# A helical minibinder against a bdelloid leucine-rich repeat protein

Target, a leucine-rich repeat-containing protein from Bdelloidea: MATLKRRSKKDGNDIVTDNGNTKISFAFQGLDTISDKLLPKDKESIDYLDLSENRLVDLRFLFDLPNLKTLILDKNGITSNVKLPYMDHLHTLWINHNQIKNLSVFIQTLSFSTPSLKYLSMMNNPAAPSFFNGGSYAQYIDYRYYVISQLPRLIMLDDTEITREERSEAERVYTPVLLNGSMANRRSSKPQ

Starting binder, 63 residues: MTETERKRTKQRIEDIIGLIMTFDGHIEELAQSADSKAPENAQKLRIKNTPLKAKVEELEAML

Predicted complex (target, then binder):
Amino acid sequence: MATLKRRSKKDGNDIVTDNGNTKISFAFQGLDTISDKLLPKDKESIDYLDLSENRLVDLRFLFDLPNLKTLILDKNGITSNVKLPYMDHLHTLWINHNQIKNLSVFIQTLSFSTPSLKYLSMMNNPAAPSFFNGGSYAQYIDYRYYVISQLPRLIMLDDTEITREERSEAERVYTPVLLNGSMANRRSSKPQ
Amino acid sequence: MTETERKRTKQRIEDIIGLIMTFDGHIEELAQSADSKAPENAQKLRIKNTPLKAKVEELEAML
């Protein structure tokens, strides 16, 4: 089977097609929207989209990308209330350095909208405690266990592999949001 | 590597260092603890930090 790789620039962006899969970077473009004319016509071949370092807050254009597997949204203005379409094939989400403040709201959105998610990175958001934002280790562990408990297919969070033992403990501490078929069943022990 | 890729790599290094420092801070705290589980818990964190430190070295070598 022959592998075909092509690289082209469109309006200063990077579009590469390899084996029928299209990878796109619009990083550092100062974009506040993604117009239909900016995307190539074969939207179903797009499996990788890098949108880092833009000003995106509205992600409705993702409705047109049914086979997207990797999405990079680092350094945008994204908040906890962001709306995502149902993204059945999304396996990797990087959303570092945004404005996500409400952990439970955001993770609930991911649990519904990205059911196949395996790799999540959301470092340097207010909802993700660390040394750099004054978070303690205890606060970091509460954050991490909550995320693990709510995203059952996740295998890596913030460049740190999720072990079987860690997942077992996280699920013991936190009740998954889908318990008893109720999507709104809440527990008082949620962090933030 | 492109300039975009270089900037992302540098940012990823900084982010991982933030996690390493969070874990290292707690390891120091456990060293002062009388809790009988403190040595075991400190070792678990050292194990978590090892691959993170290795990833930082790998990413730095790409620059």

The binder meets the target with two helices. Helix 1 runs from the target's Phe28, across a largely polar patch around Trp94, His97 and Asp159, to an aromatic region formed by the Phe131 loop, Tyr137 and Tyr140. Helix 2 adds contacts with the target's Tyr137, Asp159 and Glu166.

All structures and outcomes here are computed, and none has been measured. Each variant is made from the current lead, initially the starting binder, and is compared with it.

## The Phe131 loop and the central patch

M21W is predicted to be harmless but brings no gain, so the current lead stays. The binder's Met21, on helix 1, rests against the target's Phe131 and Phe132. Tryptophan touches the same rings, and its extra bulk finds no new partner.

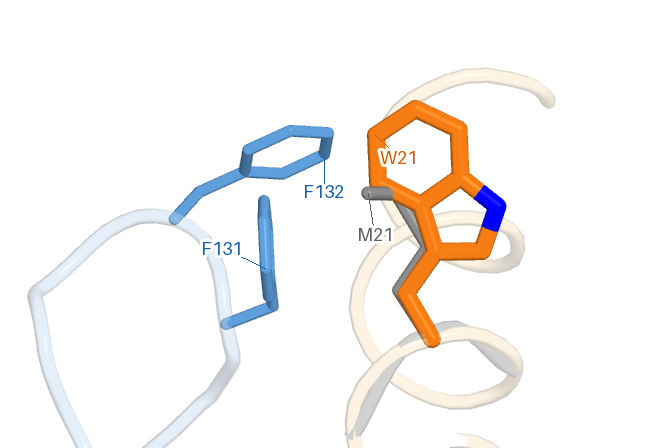
M21W beside target Phe131 and Phe132, with the old side chain in gray, the new one in orange and target residues in blue. These views use one predicted model apiece and draw its polar contacts as dashes; the text counts only contacts that most of the models share.

M21F also comes out as neutral in the prediction and is not kept. Phenylalanine holds on to the target's Phe131 but loses Phe132, which suggests that the Phe132 contact contributes little.

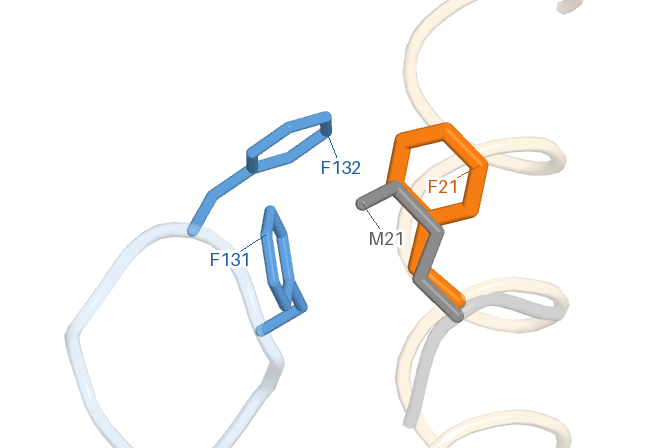
M21F with target Phe131 and Phe132.

R12Y+K48Y is predicted to be very harmful. In the current lead, Arg12 on helix 1 lies against the target's Trp94 and forms a salt bridge with Asp159, while the binder's Lys48 on helix 2 pairs with the target's Glu166. The tyrosines remove both positive charges, and the variant cannot be placed reliably on the target. This pair alone does not show which replacement is responsible.

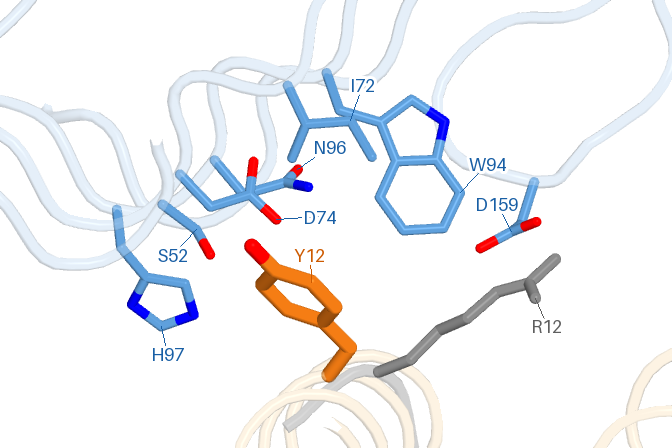
R12Y from R12Y+K48Y, overlaid on the earlier design's pose near target Trp94, His97 and Asp159.

R12Y alone is likewise predicted to do severe harm, so the replacement at binder position 48 is not needed for such a loss. Again no dependable binding mode emerges. Tyrosine could in principle stack on the target's Trp94, but it has no charge to offer Asp159, a likely cause of the damage.

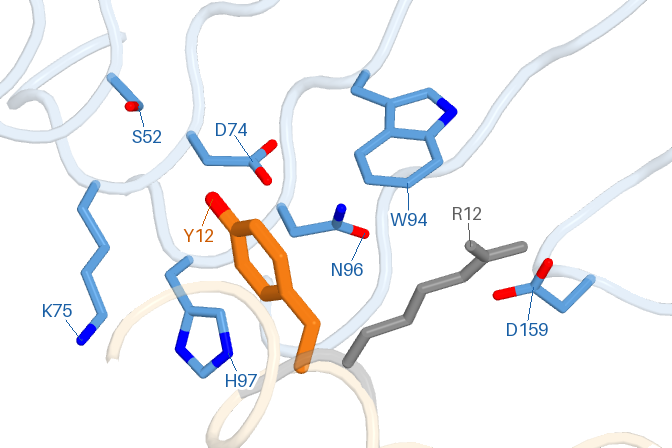
R12Y overlaid on the earlier design's pose, among target Asp74, Lys75, Trp94 and Asp159.

For R12N, the predicted effect is again very harmful. Asparagine is polar but short and neutral, and the binder's placement becomes uncertain. Since a small amide fares as badly as a large ring, bulk alone is an unlikely explanation. Arginine's combination of reach and charge seems to be what the target's Trp94 and Asp159 favor.

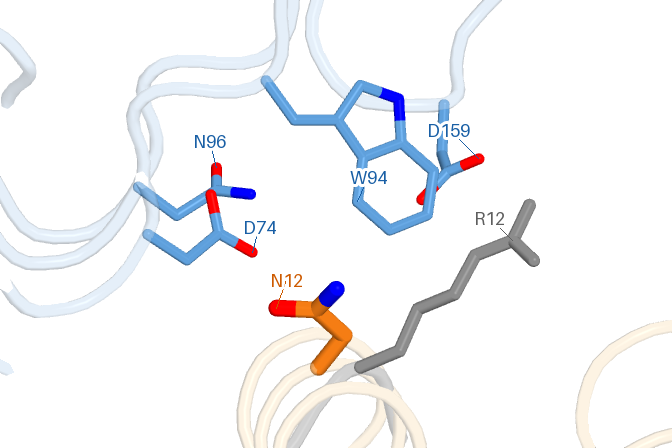
R12N superimposed on the earlier design's pose, with target Asp74, Trp94, Asn96 and Asp159.

Q11Y is predicted to be harmless, without displacing the current lead. The binder's Gln11, on helix 1, touches and hydrogen bonds to the target's Lys75 and His97. Tyrosine keeps only the packing against Lys75, so those hydrogen bonds appear dispensable, or else the ring compensates for them.

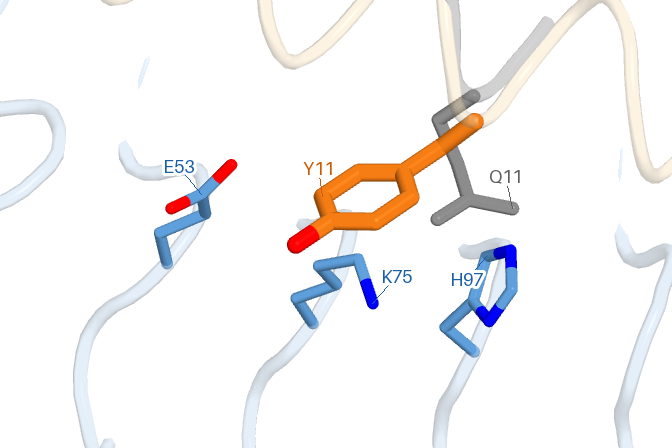
Q11Y near target Glu53, Lys75 and His97.

## The flanks and their link to the center

I17V+L45Y is predicted to be harmful. Binder position 17, on helix 1, has no lasting contact with the target as either residue. On helix 2, tyrosine keeps Leu45's packing against the target's Tyr137 and adds a hydrogen bond to it. These contacts do not explain the loss, and neither replacement is tested alone.

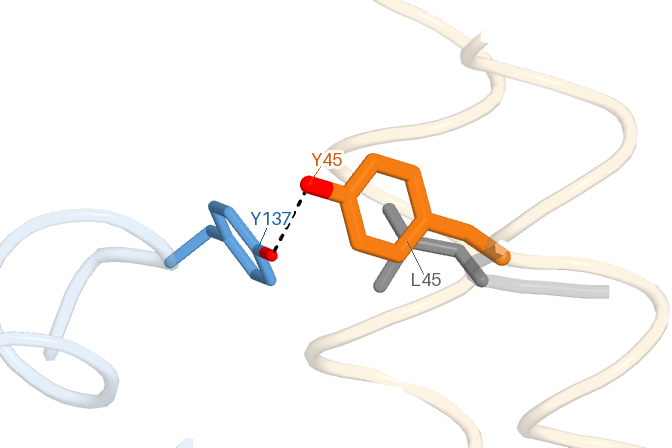
L45Y against target Tyr137.

With M21A, the prediction is essentially unchanged, and methionine stays. Even alanine touches the target's Phe131, though it does not reach Phe132. Large and small side chains have now given similar results, suggesting that binder position 21 carries little of the interface.

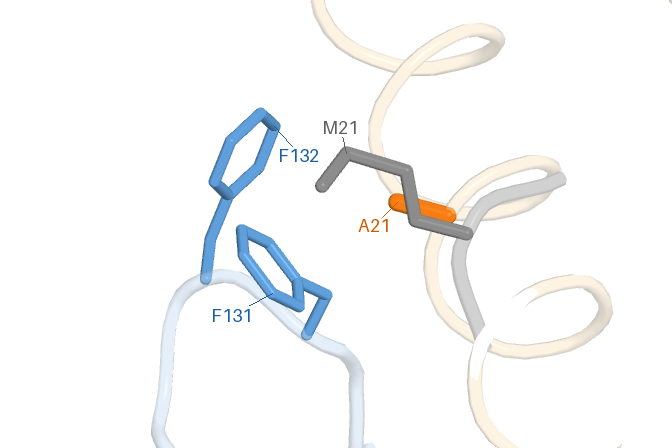
M21A next to target Phe131 and Phe132.

R12P+L52K is computed to be very harmful. The binder's Arg12 and its helix 2 residue Leu52 both meet the target's Asp159 in the current lead, whereas the variant has no trustworthy placement. Proline removes the salt bridge and may also distort helix 1. A lysine at position 52 evidently does not rescue it, although the lysine's own effect is unknown.

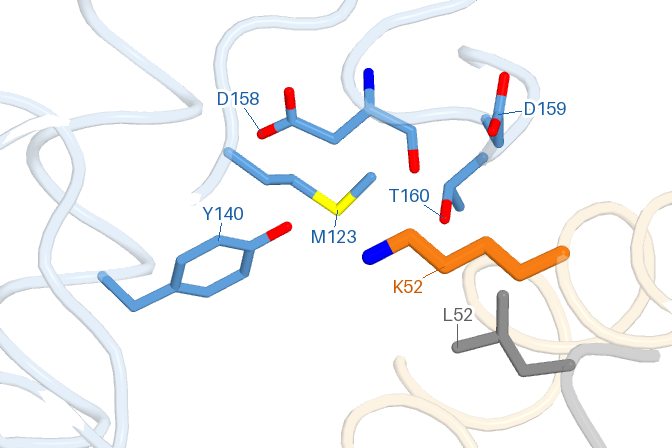
L52K with target Met123, Tyr140, Asp158, Asp159 and Thr160.

T4V+R12Y is predicted to be very harmful as well, leaving the bound arrangement unresolved. The binder's Thr4, near the start of helix 1, normally leans on the target's Phe28, and valine is similar in shape but lacks the hydroxyl. R12Y causes a large loss by itself, so little can be learned about Val4.

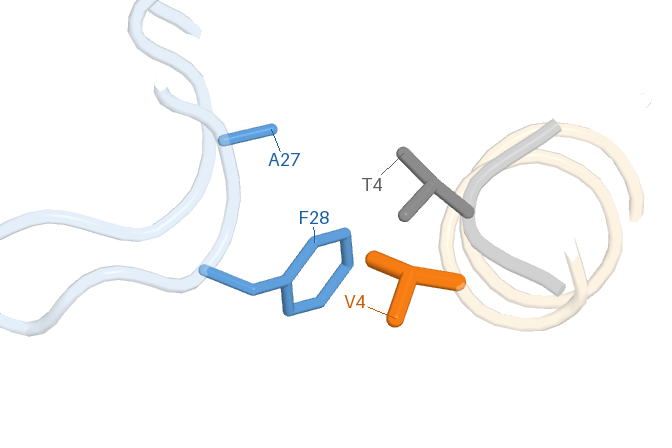
T4V overlaid on the earlier design's pose, beside target Ala27 and Phe28.

## The surface from Pro129 to Tyr140 and its neighbors

T22Y+K48R is predicted to be helpful and becomes the current lead. The binder's Thr22, on helix 1, only hydrogen bonds to the backbone of the target's Phe131. Tyrosine settles along that loop, bonding to the backbone at Pro129, Ser130, Phe131 and Gly135 and packing against these residues as well as Ser136, Tyr137 and Tyr140.

The binder's Arg48 retains the salt bridge to the target's Glu166, remains near the like-charged Arg144 and gains contact with Thr160. Elsewhere, binder Arg8 loses its packing on target Trp94. The fuller fit to the loop is a plausible source of the gain, but the credit cannot be divided between the replacements.

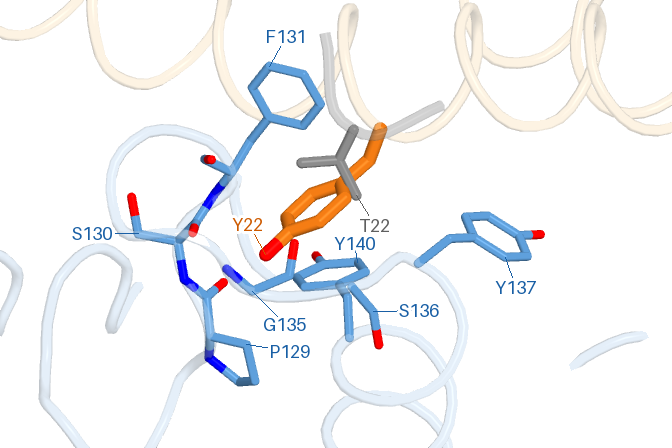
T22Y among target Pro129, Ser130, Phe131, Gly135 and Tyr140.

The prediction for M21I+Y22H is a harmful change. The binder's Ile21 touches the target's Phe131 just as methionine does. Histidine at position 22 still bonds to the Phe131 backbone, but loses the other backbone bonds and the packing on Pro129, Phe131 and Gly135. Given the tolerance of position 21, histidine is the likelier cause.

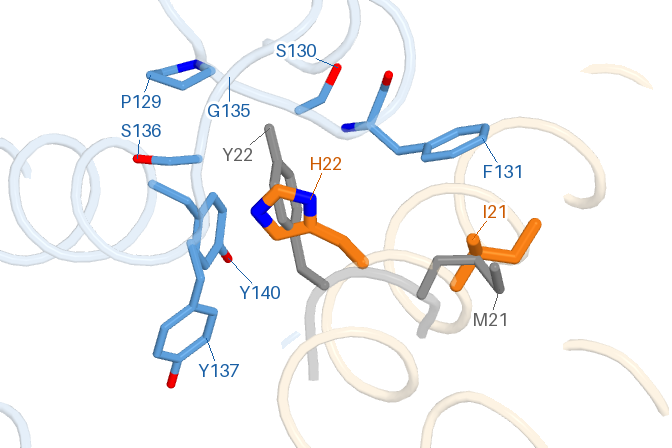
Y22H and M21I with target Pro129, Phe131, Gly135 and Tyr140.

F23Y+L52Q is predicted to be harmless and is not carried forward. The binder's Phe23, on helix 1, contacts the target's Tyr137 and Tyr140, while tyrosine keeps only Tyr137. Binder Gln52 trades leucine's packing on target Asp159 for hydrogen bonds to its backbone and to Thr160. The binder's Lys55 also gains a salt bridge and a backbone hydrogen bond with Asp159. The added polar contacts yield no net benefit, perhaps because they come at the cost of packing and of shedding water.

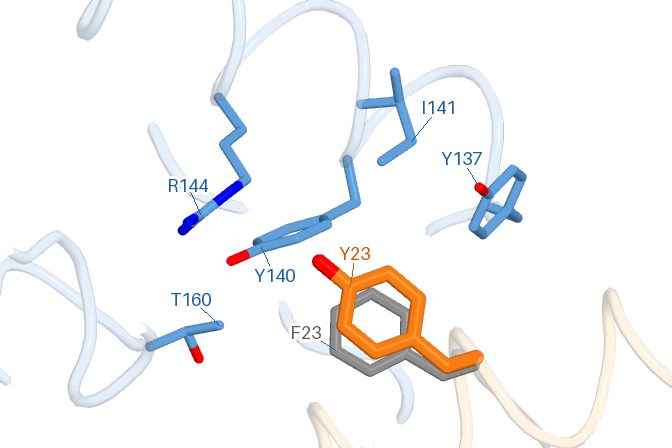
F23Y near target Tyr137, Tyr140, Ile141 and Arg144.

Y22F is predicted to be harmful. Removing just the hydroxyl from the binder's Tyr22 leaves much of the ring's packing intact, but eliminates its hydrogen bonds to the target loop and its contacts with Pro129 and Tyr137. New contacts from binder Arg8 to target Tyr48 and Ile72 do not make up the difference. The hydroxyl therefore seems important, probably as a partner for exposed backbone groups.

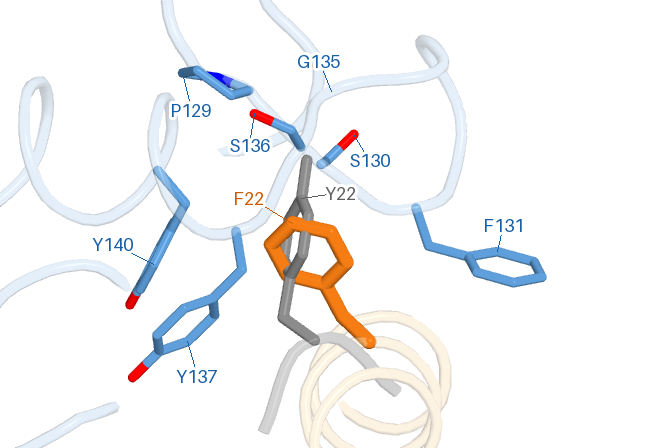
Y22F beside target Pro129, Ser130, Phe131, Gly135 and Tyr140.

Severe harm is predicted for R12Q+F23I. The binder's Gln12 still lies against the target's Trp94 and hydrogen bonds to Asp159, but cannot form a salt bridge. Binder Ile23 only grazes target Tyr137 and loses Tyr140. The result fits a need for charge at position 12, though the missing aromatic ring may contribute too.

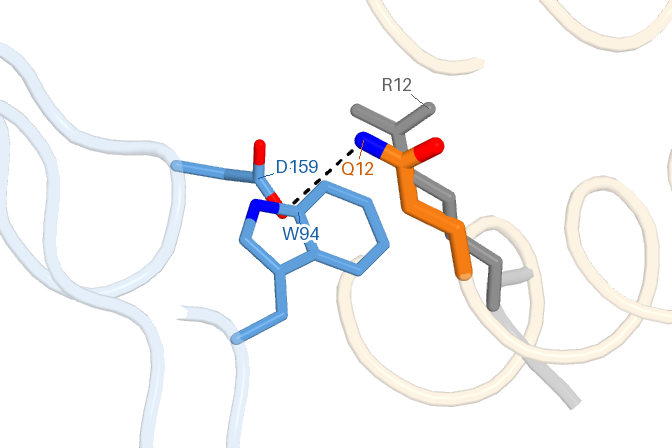
R12Q with target Trp94 and Asp159.

H26L is predicted to be helpful, and it joins T22Y+K48R in the current lead. The binder's His26, further along helix 1, touches only the target's Tyr137, whereas leucine fits against Ser136, Tyr137 and Tyr140. A nonpolar, helix-friendly side chain plausibly suits these tyrosine rings better.

Other contacts shift too. Binder Glu29 now touches target Ser136 and bonds to the Tyr137 backbone. Against that, binder Glu5 approaches the like-charged target Asp14, binder Gln11 stops packing on target His97, and binder Leu19 loses target Tyr140 and Asp158.

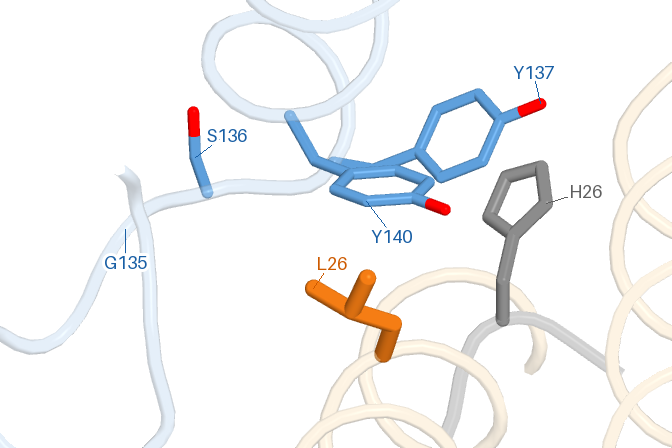
H26L among target Gly135, Ser136, Tyr137 and Tyr140.

Y22S+E57K is harmless in the prediction, and the current lead stands. In that lead, Tyr22 packs along the target loop and Tyr140 and bonds to the Gly135 backbone. Serine instead bonds to the Phe131 backbone and touches Phe132. Binder position 57, on helix 2, makes no persistent target contact before or after.

The binder's Met21 and Leu26 pick up the target's Phe132 and Phe131, respectively. Meanwhile binder Asp15 loses packing on target His97 and a bond to Asn124, and binder Glu29 loses packing on target Tyr137. Serine's showing suggests that a hydroxyl matters more than a ring at position 22, although the presence of Leu26 and Lys57 clouds the comparison with phenylalanine and histidine.

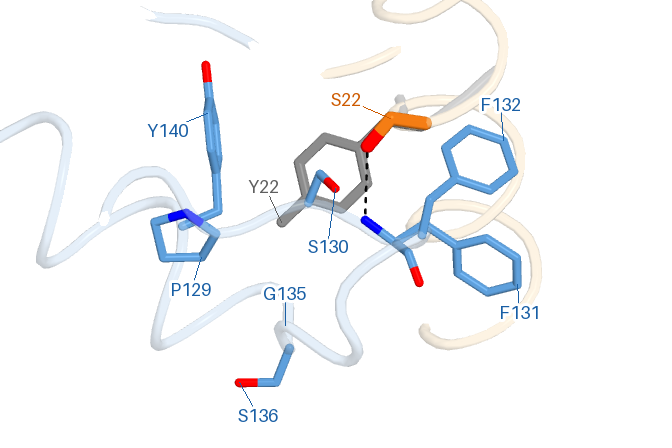
Y22S near target Phe131, Phe132, Gly135 and Tyr140.

## The rims at Phe28 and Phe131

T4N+M21L is predicted to make no real difference and is not kept. Like threonine, the binder's Asn4 rests on the target's Phe28 and bonds to the Gly12 backbone, and it adds a bond to the Ala27 backbone. Binder Leu21 makes only glancing contact with target Phe131. Either both changes are minor or they offset each other.

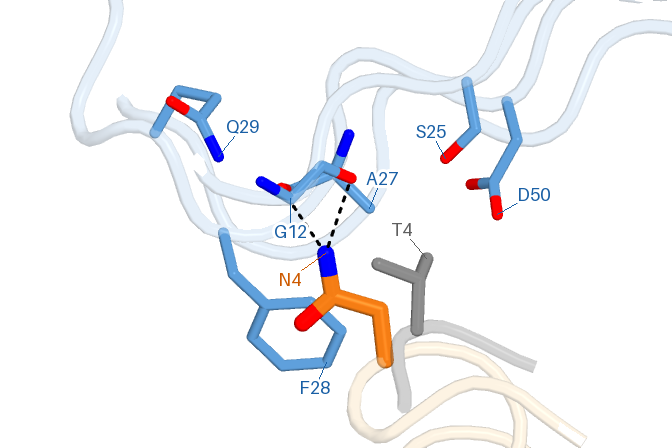
T4N with target Gly12, Ala27 and Phe28.

## The whole interface

The best design overall is T22Y+H26L+K48R. It is predicted to be far better than the starting binder, and its interface is modelled with confidence.

Its sequence: MTETERKRTKQRIEDIIGLIMYFDGLIEELAQSADSKAPENAQKLRIRNTPLKAKVEELEAML

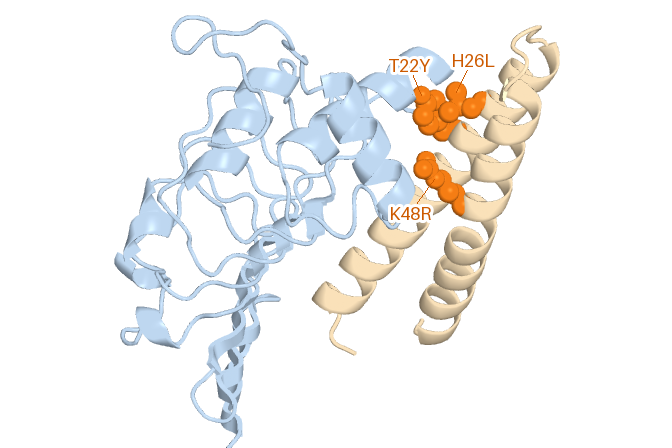
The final complex, with the target in pale blue, the binder in pale orange and the side chains changed by T22Y+H26L+K48R as orange spheres.

At the center, the predictions favor arginine at binder position 12, lying on the target's Trp94 and pairing with Asp159. Every variant without it fares much worse. Nearby, binder Arg8 pairs with target Asp50 and binder Asp15 bonds to target His97 and Asn124, but neither position is varied, so their importance is untested.

In the aromatic region, the predictions favor leucine at binder position 26, against the target's Tyr137 and Tyr140, and a hydroxyl-bearing side chain at binder position 22 that can bond to the loop backbone. Tyrosine fills that role, and serine appears acceptable alongside Leu26. Binder position 23 is most safely left aromatic, and position 48 positive opposite the target's Glu166, though the evidence for both comes from paired replacements. Binder position 21 accepts nonpolar side chains of many sizes, and position 11 tolerates tyrosine.

The changes to avoid, by these predictions, are neutral residues at binder position 12, phenylalanine and probably histidine at position 22, and the combination I17V+L45Y. Extra hydrogen bonds alone are no assurance of better predicted binding.